Client: What is the target, and where is its site?

Consultant: It is a WYL domain-containing protein from an Acidobacteriota bacterium, possibly just one domain. The site spans strands and loops, mixing hydrophobic and charged side chains.

Client: The binder is a nanobody, numbered sequentially along its chain.

Target: MVDAMELQSACDASLRFAIENKRLVCFLYNSKWRVAEPHDYGVKHGASRLLVYQVRGESSGIVRGWKLLDTAKIDQLAVLEATFRGTRGRPDQHHIHWDELFARVR

Starting nanobody: QVQLQESGGGLVQPGGSLRLSCAASGFTFSVLFYRWYRQAPGEEREFVAFITSDGSTTNYADSVKGRFTISRDNGKNTLYLQMNSLKPEDTAVYFCVANSLRPPDSWGQGTQVTVSS

Here is the predicted structure of the unmutated complex.
């Protein structure tokens, strides 16, 4: 059985820092730049994942909203100076089950 | 709401250097990060370099790593692209771009860089 610590993202320190300090992040995902609020980071279904609320995307289409991302697909992560307010709405509005929770925004 | 003005382009021989400047004005406090893009005739715009508004993180296209350096001077609201070891393939119009939380992104008018023997 794989240890949860062995499933940490290559961006582990930056994601924890951004979540703990309520910082926006910018990153490349599926070859497109995104700007998002990082909310939950941990292991779900055997892989390191990040729950974000996306606030900007590079392409048209539905940009704003909750996204559950595979951290292995996150590239060029940058923690931005800009901050966000913290959790959005009631806890049950983005409540998901994590196998192991590394960080959660308050 | 953010206005961008590039300068510093010109004609240079292979192996030479140029420094591009991008003066930002208007609501610059709203900018999250800046990018440089370039476009050669008949080609799509190509990402070149990225810098966060506070200057703490930079990223580069593989084709320019080690040769180009993006930087900021917050006191002057100016973005720079230092281009060393220039090659004919770097010939393009270079654009600075300011990215804020809300679209659209702000683009400068571009400055021509020509690298020719």
């Amino acid at each position: 059985m794989v240890d949860a610590m062995e499933l940490q993202s290559a961006c582990d320190a930056s994601l924890r820092f951004a979540i703990e300090n309520k910082r926006l992040v910018c990153f490349l995902y599926n070859s497109k730049w995104r700007v998002a609020e990082p909310h939950d980071y941990g292991v779900k279904h055997g892989a390191s994942r990040l729950l974000v609320y996306q606030v900007r995307g590079e392409s048209s289409g539905i940009v704003r909203g909750w996204k559950l991302l595979d951290t292995a697909k996150i590239d060029q992560l940058a923690v931005l100076e800009a901050t966000f307010r913290g959790t959005r709405g009631r806890p049950d509005q983005h409540h998901i089950h994590w196998d192991e929770l590394f960080a959660r925004v308050r | 709401q953010v206005q961008l003005q590039e300068s510093g382009g010109g004609l240079v021989q292979p192996g030479g250097s140029l420094r591009l400047s991008c003066a930002a004005s208007g609501f610059t406090f709203s900018v999250l990060f800046y990018r440089w893009y370039r476009q050669a005739p008949g080609e799509e715009r190509e990402f070149v370099a990225f810098i966060t508004s506070d200057g703490s993180t930079t990223n580069y296209a593989d084709s320019v790593k080690g040769r180009f350096t993006i930087s900021r001077d917050n006191g002057k609201n100016t973005l720079y692209l230092q281009m060393n070891s220039l090659k004919p393939e770097d010939t393009a119009v270079y654009f600075c771009v300011a990215n804020s939380l809300r679209p659209p992104d702000s683009w400068g008018q571009g400055t021509q860089v020509t690298v020719s023997s």

How is each design judged?

Consultant: Structures and outcomes alike are computed rather than measured, with each effect resting on a model's rating of the interface. Each design is compared with the baseline, the best so far. At the start, binder L32, F33, F50 and L101 cover hydrophobic target residues, while binder D105 forms a salt bridge with target R56.

Client: What do F33E, D54N and P103R do together?

Consultant: They are predicted to diminish binding greatly. Binder F33 lies against target C26 and V35, D54 beside target E81, and P103 against target R56; the variant has no reliable placement. Charge on a hydrophobic patch, or arginine beside arginine, could be responsible, but neither is isolated.

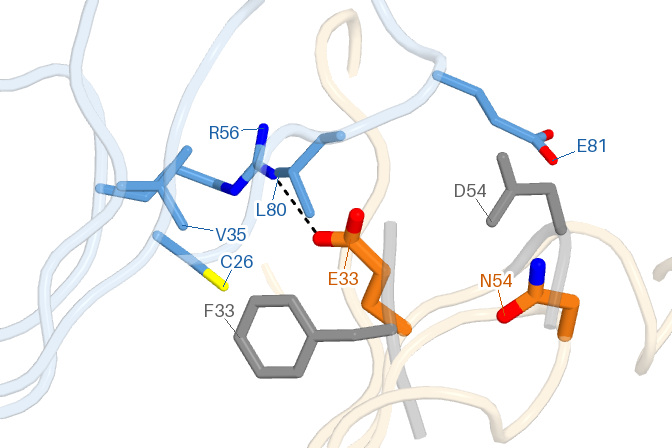
F33E and D54N near target C26, V35 and E81, with old side chains gray, new ones orange and target residues blue. Each close-up shows one of several predicted models, with close polar atoms joined by dashes; the discussion ignores those that don't recur across predictions.

Client: And T57S, in CDR2?

Consultant: It is expected to reduce affinity. Threonine rests on target A78, which serine only grazes, presumably for lack of the methyl group. A new hydrogen bond from binder N59 to the target Q76 backbone apparently does not compensate.

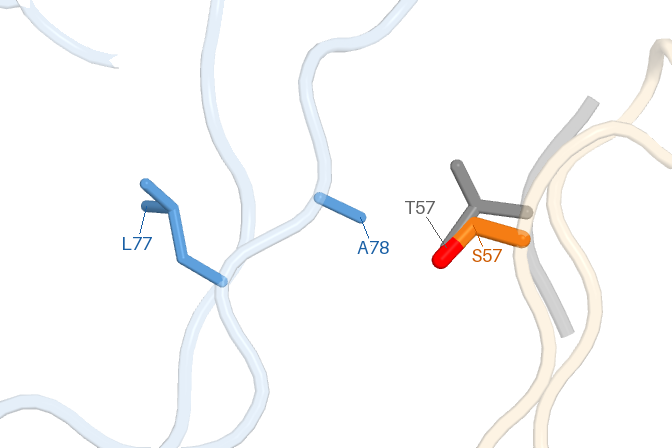
T57S beside target L77 and A78.

Client: How about L32I, F33L and L101I?

Consultant: That design is far inferior by the score. The original residues cover target C26, V35, V55 and L80, and the replacements yield no trustworthy complex. All remain hydrophobic, so shape probably matters too.

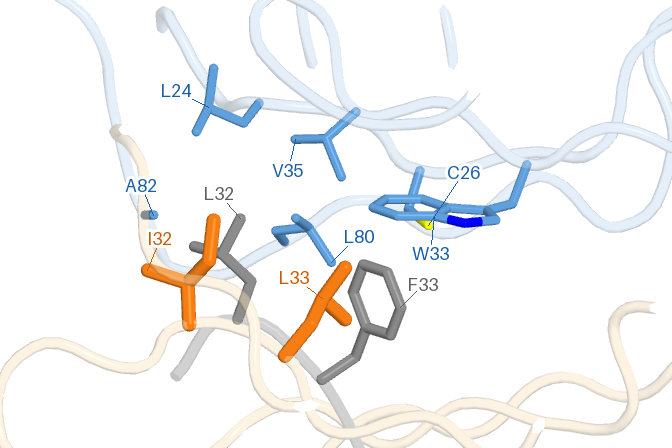
L32I and F33L near target C26, V35 and L80.

Client: What about F33P alone?

Consultant: It is predicted to be very harmful, leaving the binding geometry uncertain. Proline removes the aromatic ring from target C26 and V35 and constrains the CDR1 backbone; either could be costly.

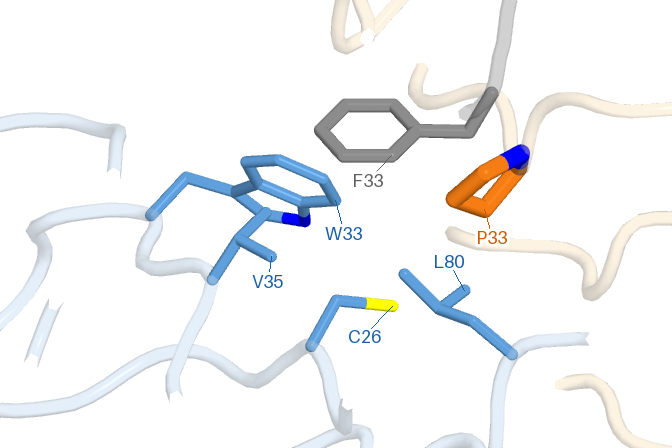
F33P near target C26, W33, V35 and L80.

Client: What does L101Q do in CDR3?

Consultant: Expect a much weaker binder, according to the prediction. Leucine contacts target V55, whereas the glutamine variant cannot be placed with confidence. A polar amide may suit that nonpolar neighbour poorly.

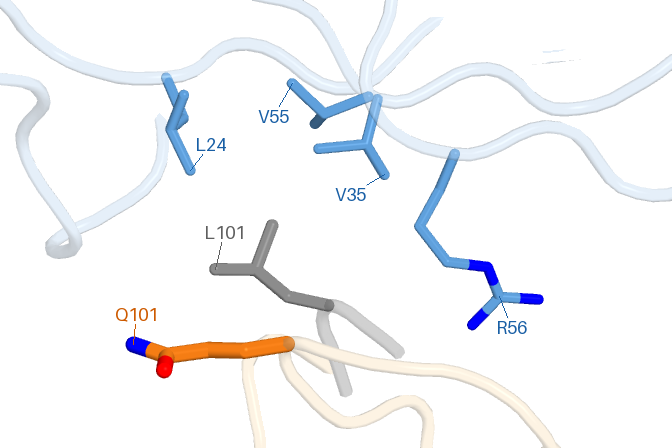
L101Q, laid onto the earlier design's pose, near target V35, V55 and R56.

Client: And S56D?

Consultant: It is predicted to be harmful. Neither serine nor aspartate holds a steady contact with the target here, so the contacts do not explain it.

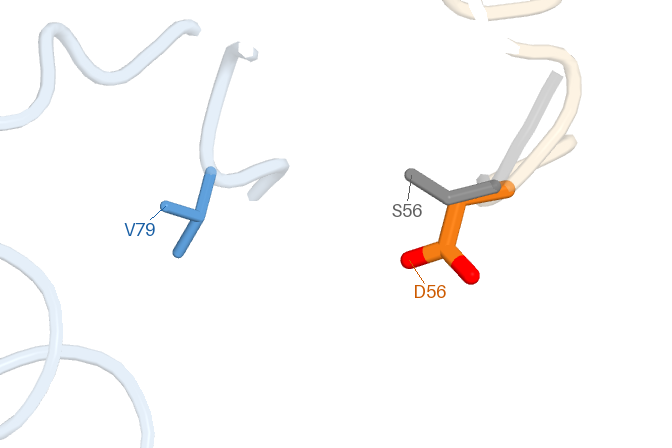
S56D near target V79.

Client: What of F33W, S100I and D105E?

Consultant: Together they are expected to reduce affinity sharply, and no dependable pose emerges. They enlarge the ring against target C26 and V35, and alter both S100, whose backbone hydrogen-bonds to target R56, and its salt-bridge partner D105. The blame cannot be divided.

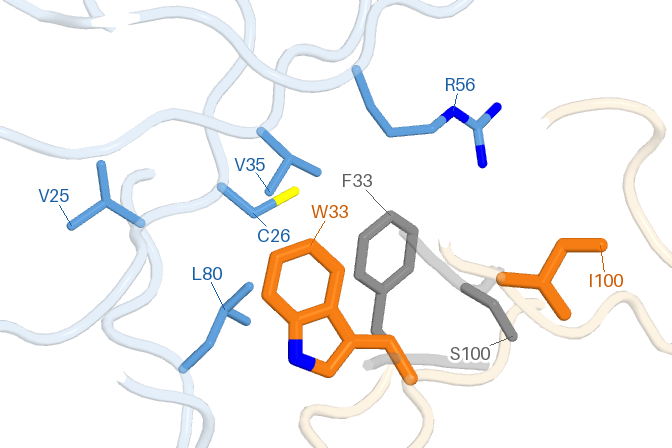
F33W and S100I, laid onto the earlier design's pose, near target C26, V35 and R56.

Client: How does L32V fare?

Consultant: It is far inferior by the score. Leucine reaches target V35 and L80, while the valine variant has no convincing placement. A shorter side chain, branched nearer the backbone, may fail to fill that space.

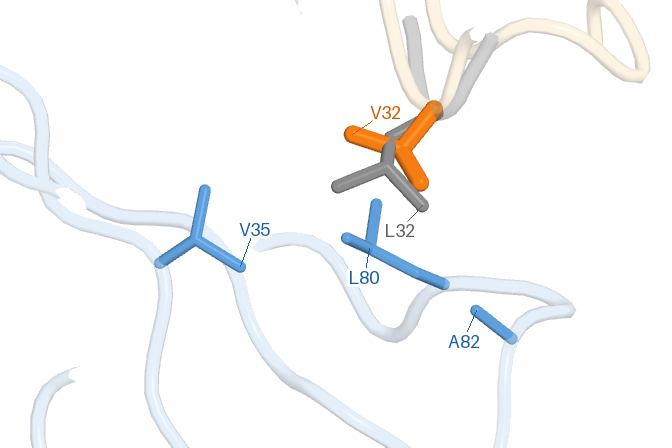
L32V near target V35, L80 and A82.

Client: And L32P?

Consultant: It too is predicted to diminish binding greatly, with the pose again unresolved. Like valine, proline lacks leucine's reach toward target V35 and L80, which suggests that length matters here.

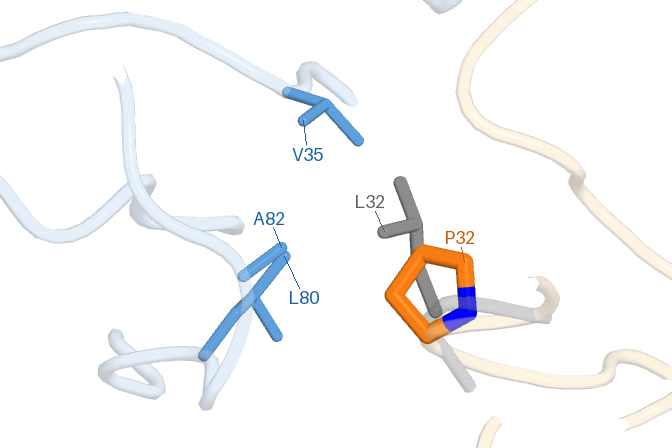
L32P near target V35, L80 and A82.

Client: What about D54K?

Consultant: It is predicted to boost binding and becomes the baseline. Aspartate puts a negative charge beside target E81. Lysine still lies against E81 and adds a backbone hydrogen bond to it. Binder T52 and the S53 backbone now bond to E81 too, and T52 meets target L80. Removing the repulsion probably lets CDR2 settle closer.

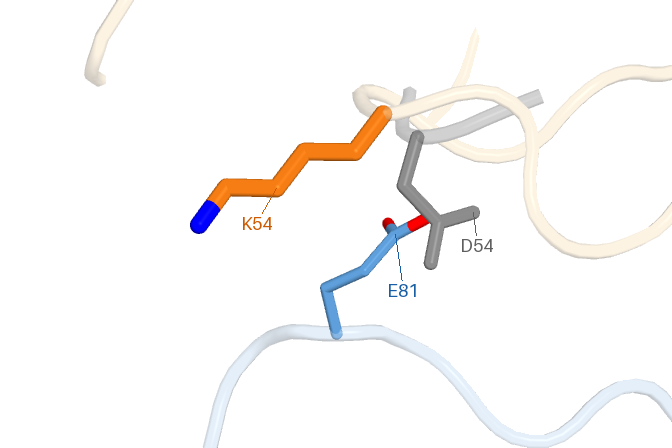
D54K beside target E81.

Client: What does T57S do on this baseline?

Consultant: It is predicted to be harmless, with essentially no change. Serine again gives up most of the contact with target A78, but the better-anchored loop may now tolerate that. The baseline keeps T57.

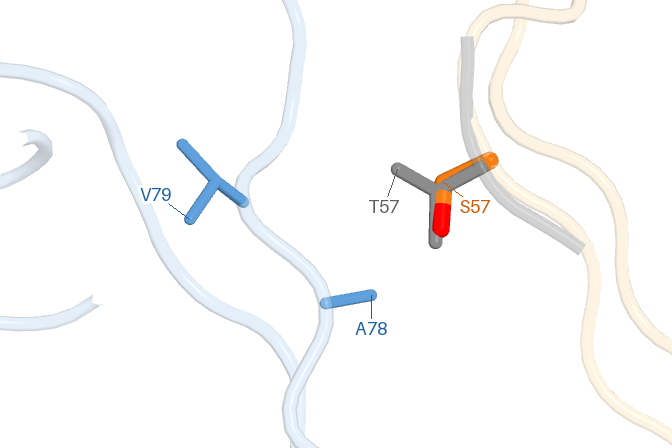
T57S beside target A78 and V79.

Client: And N99S, in CDR3?

Consultant: It is expected to enhance affinity and is carried forward. Asparagine only brushes target W33, and serine only brushes target R56. The larger changes lie elsewhere: binder Y37 gains a hydrogen bond to target W33 and binder F47 meets target Q76, while binder L101 leaves target V55. The smaller residue may let the framework sit closer.

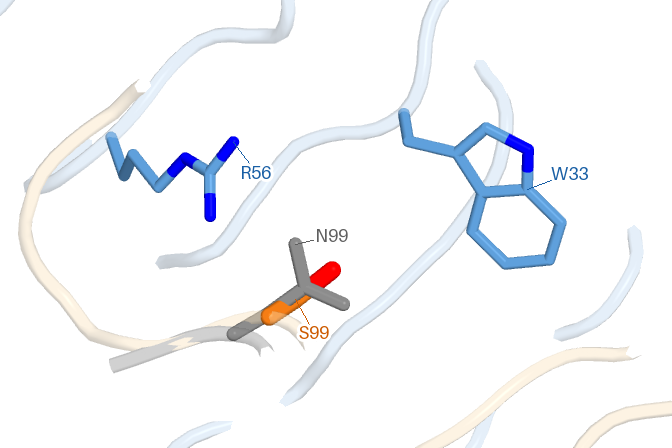
N99S near target W33 and R56.

Client: What follows from F50Y, K54R and P103D?

Consultant: The design is expected to be a much weaker binder, and its placement is unreliable. In the baseline, F50 contacts target C26, W33 and A78, K54 meets target E81, and P103 touches target R56 and S60. An added hydroxyl might crowd the hydrophobic patch, but the other edits could equally be responsible.

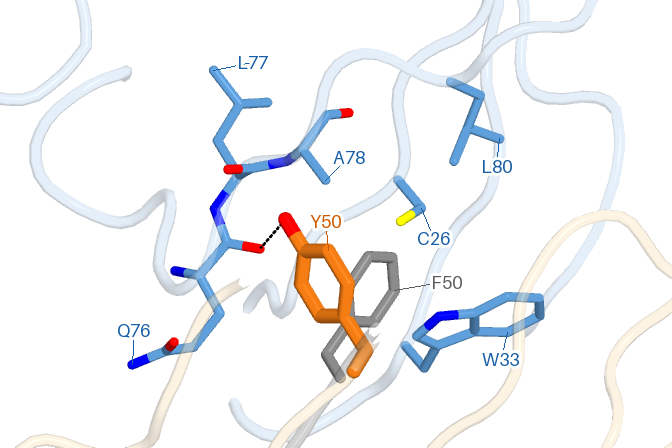
F50Y near target C26, W33 and A78.

Client: How about S99V?

Consultant: It is inferior by the score. Valine skims target W33 and R56, and binder L101 regains target V55. However, binder F50 loses target W33, and binder N59 and Y60 lose hydrogen bonds to target L77 and Q76 respectively. Extra bulk may shift the nanobody away from those residues.

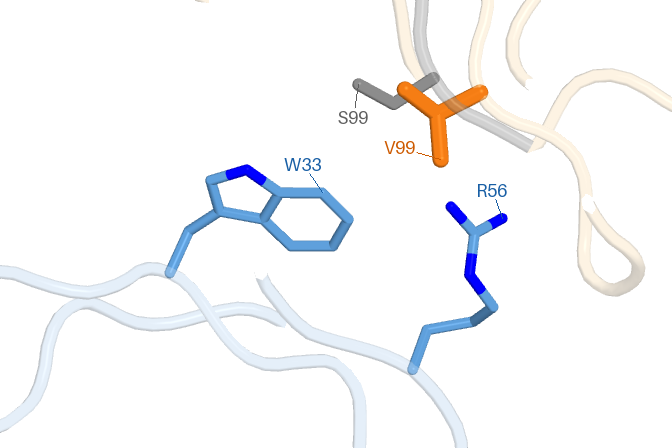
S99V near target W33 and R56.

Client: And S99P?

Consultant: It is predicted to be very harmful, with no credible arrangement of the complex. Serine's faint contact with target R56 hardly explains that. Proline may distort the neighbouring binder S100, whose backbone bonds to R56.

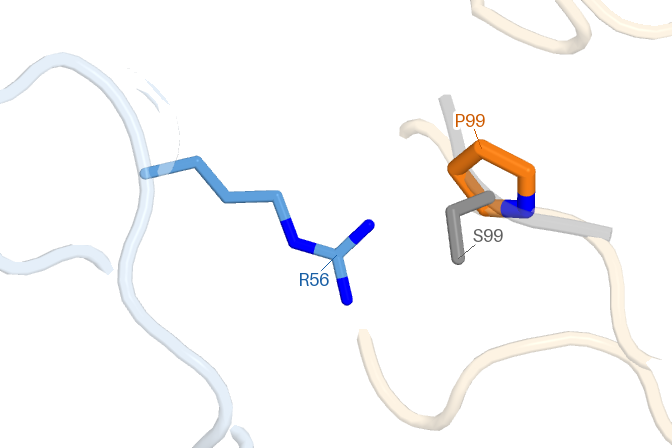
S99P, laid onto the earlier design's pose, near target R56.

Client: What about F29D, F50L and T52S?

Consultant: They are predicted to be helpful, and all join the baseline. Binder position 29 has no steady target contact before or after. L50 keeps target W33 but gives up C26 and A78, while S52 keeps the hydrogen bond to target E81 but leaves L80. Smaller side chains might ease CDR2's fit, though these contacts do not explain the gain, and no edit can take individual credit.

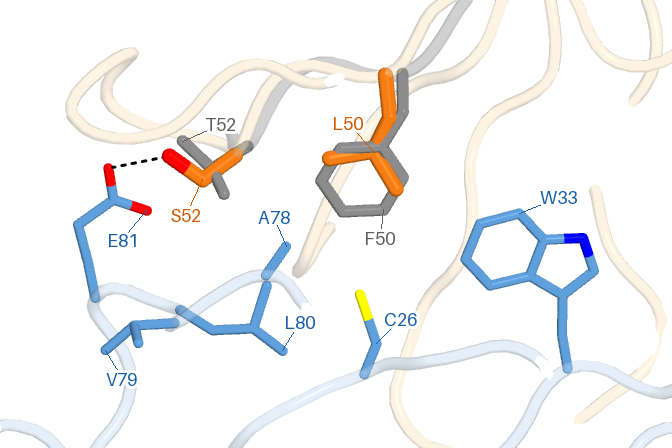
F50L and T52S near target W33, L80 and E81.

Client: And K54N, S56K and S100E?

Consultant: They are expected to reduce affinity greatly. N54 still contacts and hydrogen-bonds to target E81, and E100 keeps the backbone bond to target R56. But binder S56, by now bonded to E81 through both backbone and side chain, becomes a lysine with no steady contact. The S53 and G55 backbones also lose E81. Disruption of this network is a likely cause, though no edit is isolated.

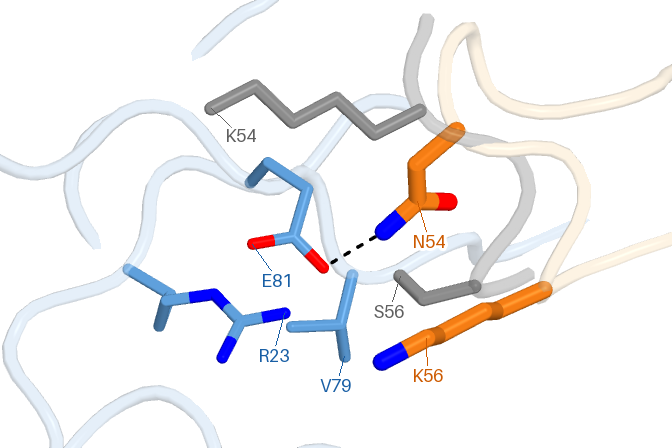
K54N and S56K near target R23, V79 and E81.

Client: Which design is best overall?

Consultant: The one carrying F29D, F50L, T52S, D54K and N99S. It is far superior to the start by the score, and its modelled interface is confident.

Final nanobody: QVQLQESGGGLVQPGGSLRLSCAASGFTDSVLFYRWYRQAPGEEREFVALISSKGSTTNYADSVKGRFTISRDNGKNTLYLQMNSLKPEDTAVYFCVASSLRPPDSWGQGTQVTVSS

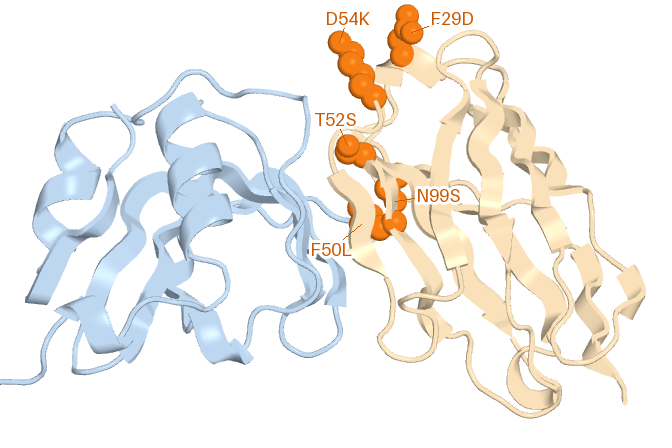
The final complex, with the target pale blue, the binder pale orange and side chains that differ from the start as orange spheres.

Client: So what does this target want from a binder?

Consultant: The predictions favor leucine at binder position 32 and phenylalanine at 33, covering target C26, V35 and L80. Around target E81, they favor a CDR2 rich in hydrogen-bond donors, with S52, S53, G55 and S56 flanking a lysine at 54.

Target W33 is met by binder R35, Y37, F47 and a hydrophobic residue at 50, where leucine suffices. Binder T57, N59 and Y60 follow the target stretch from Q76 to V79. Target R56 takes the binder's S100 backbone, P103 and acidic D105, and small serine is the preferred residue of those tried at 99.

The predictions argue against aspartate at binder 54 or 56, shorter side chains at 32, proline at 32, 33 or 99, and glutamine at 101.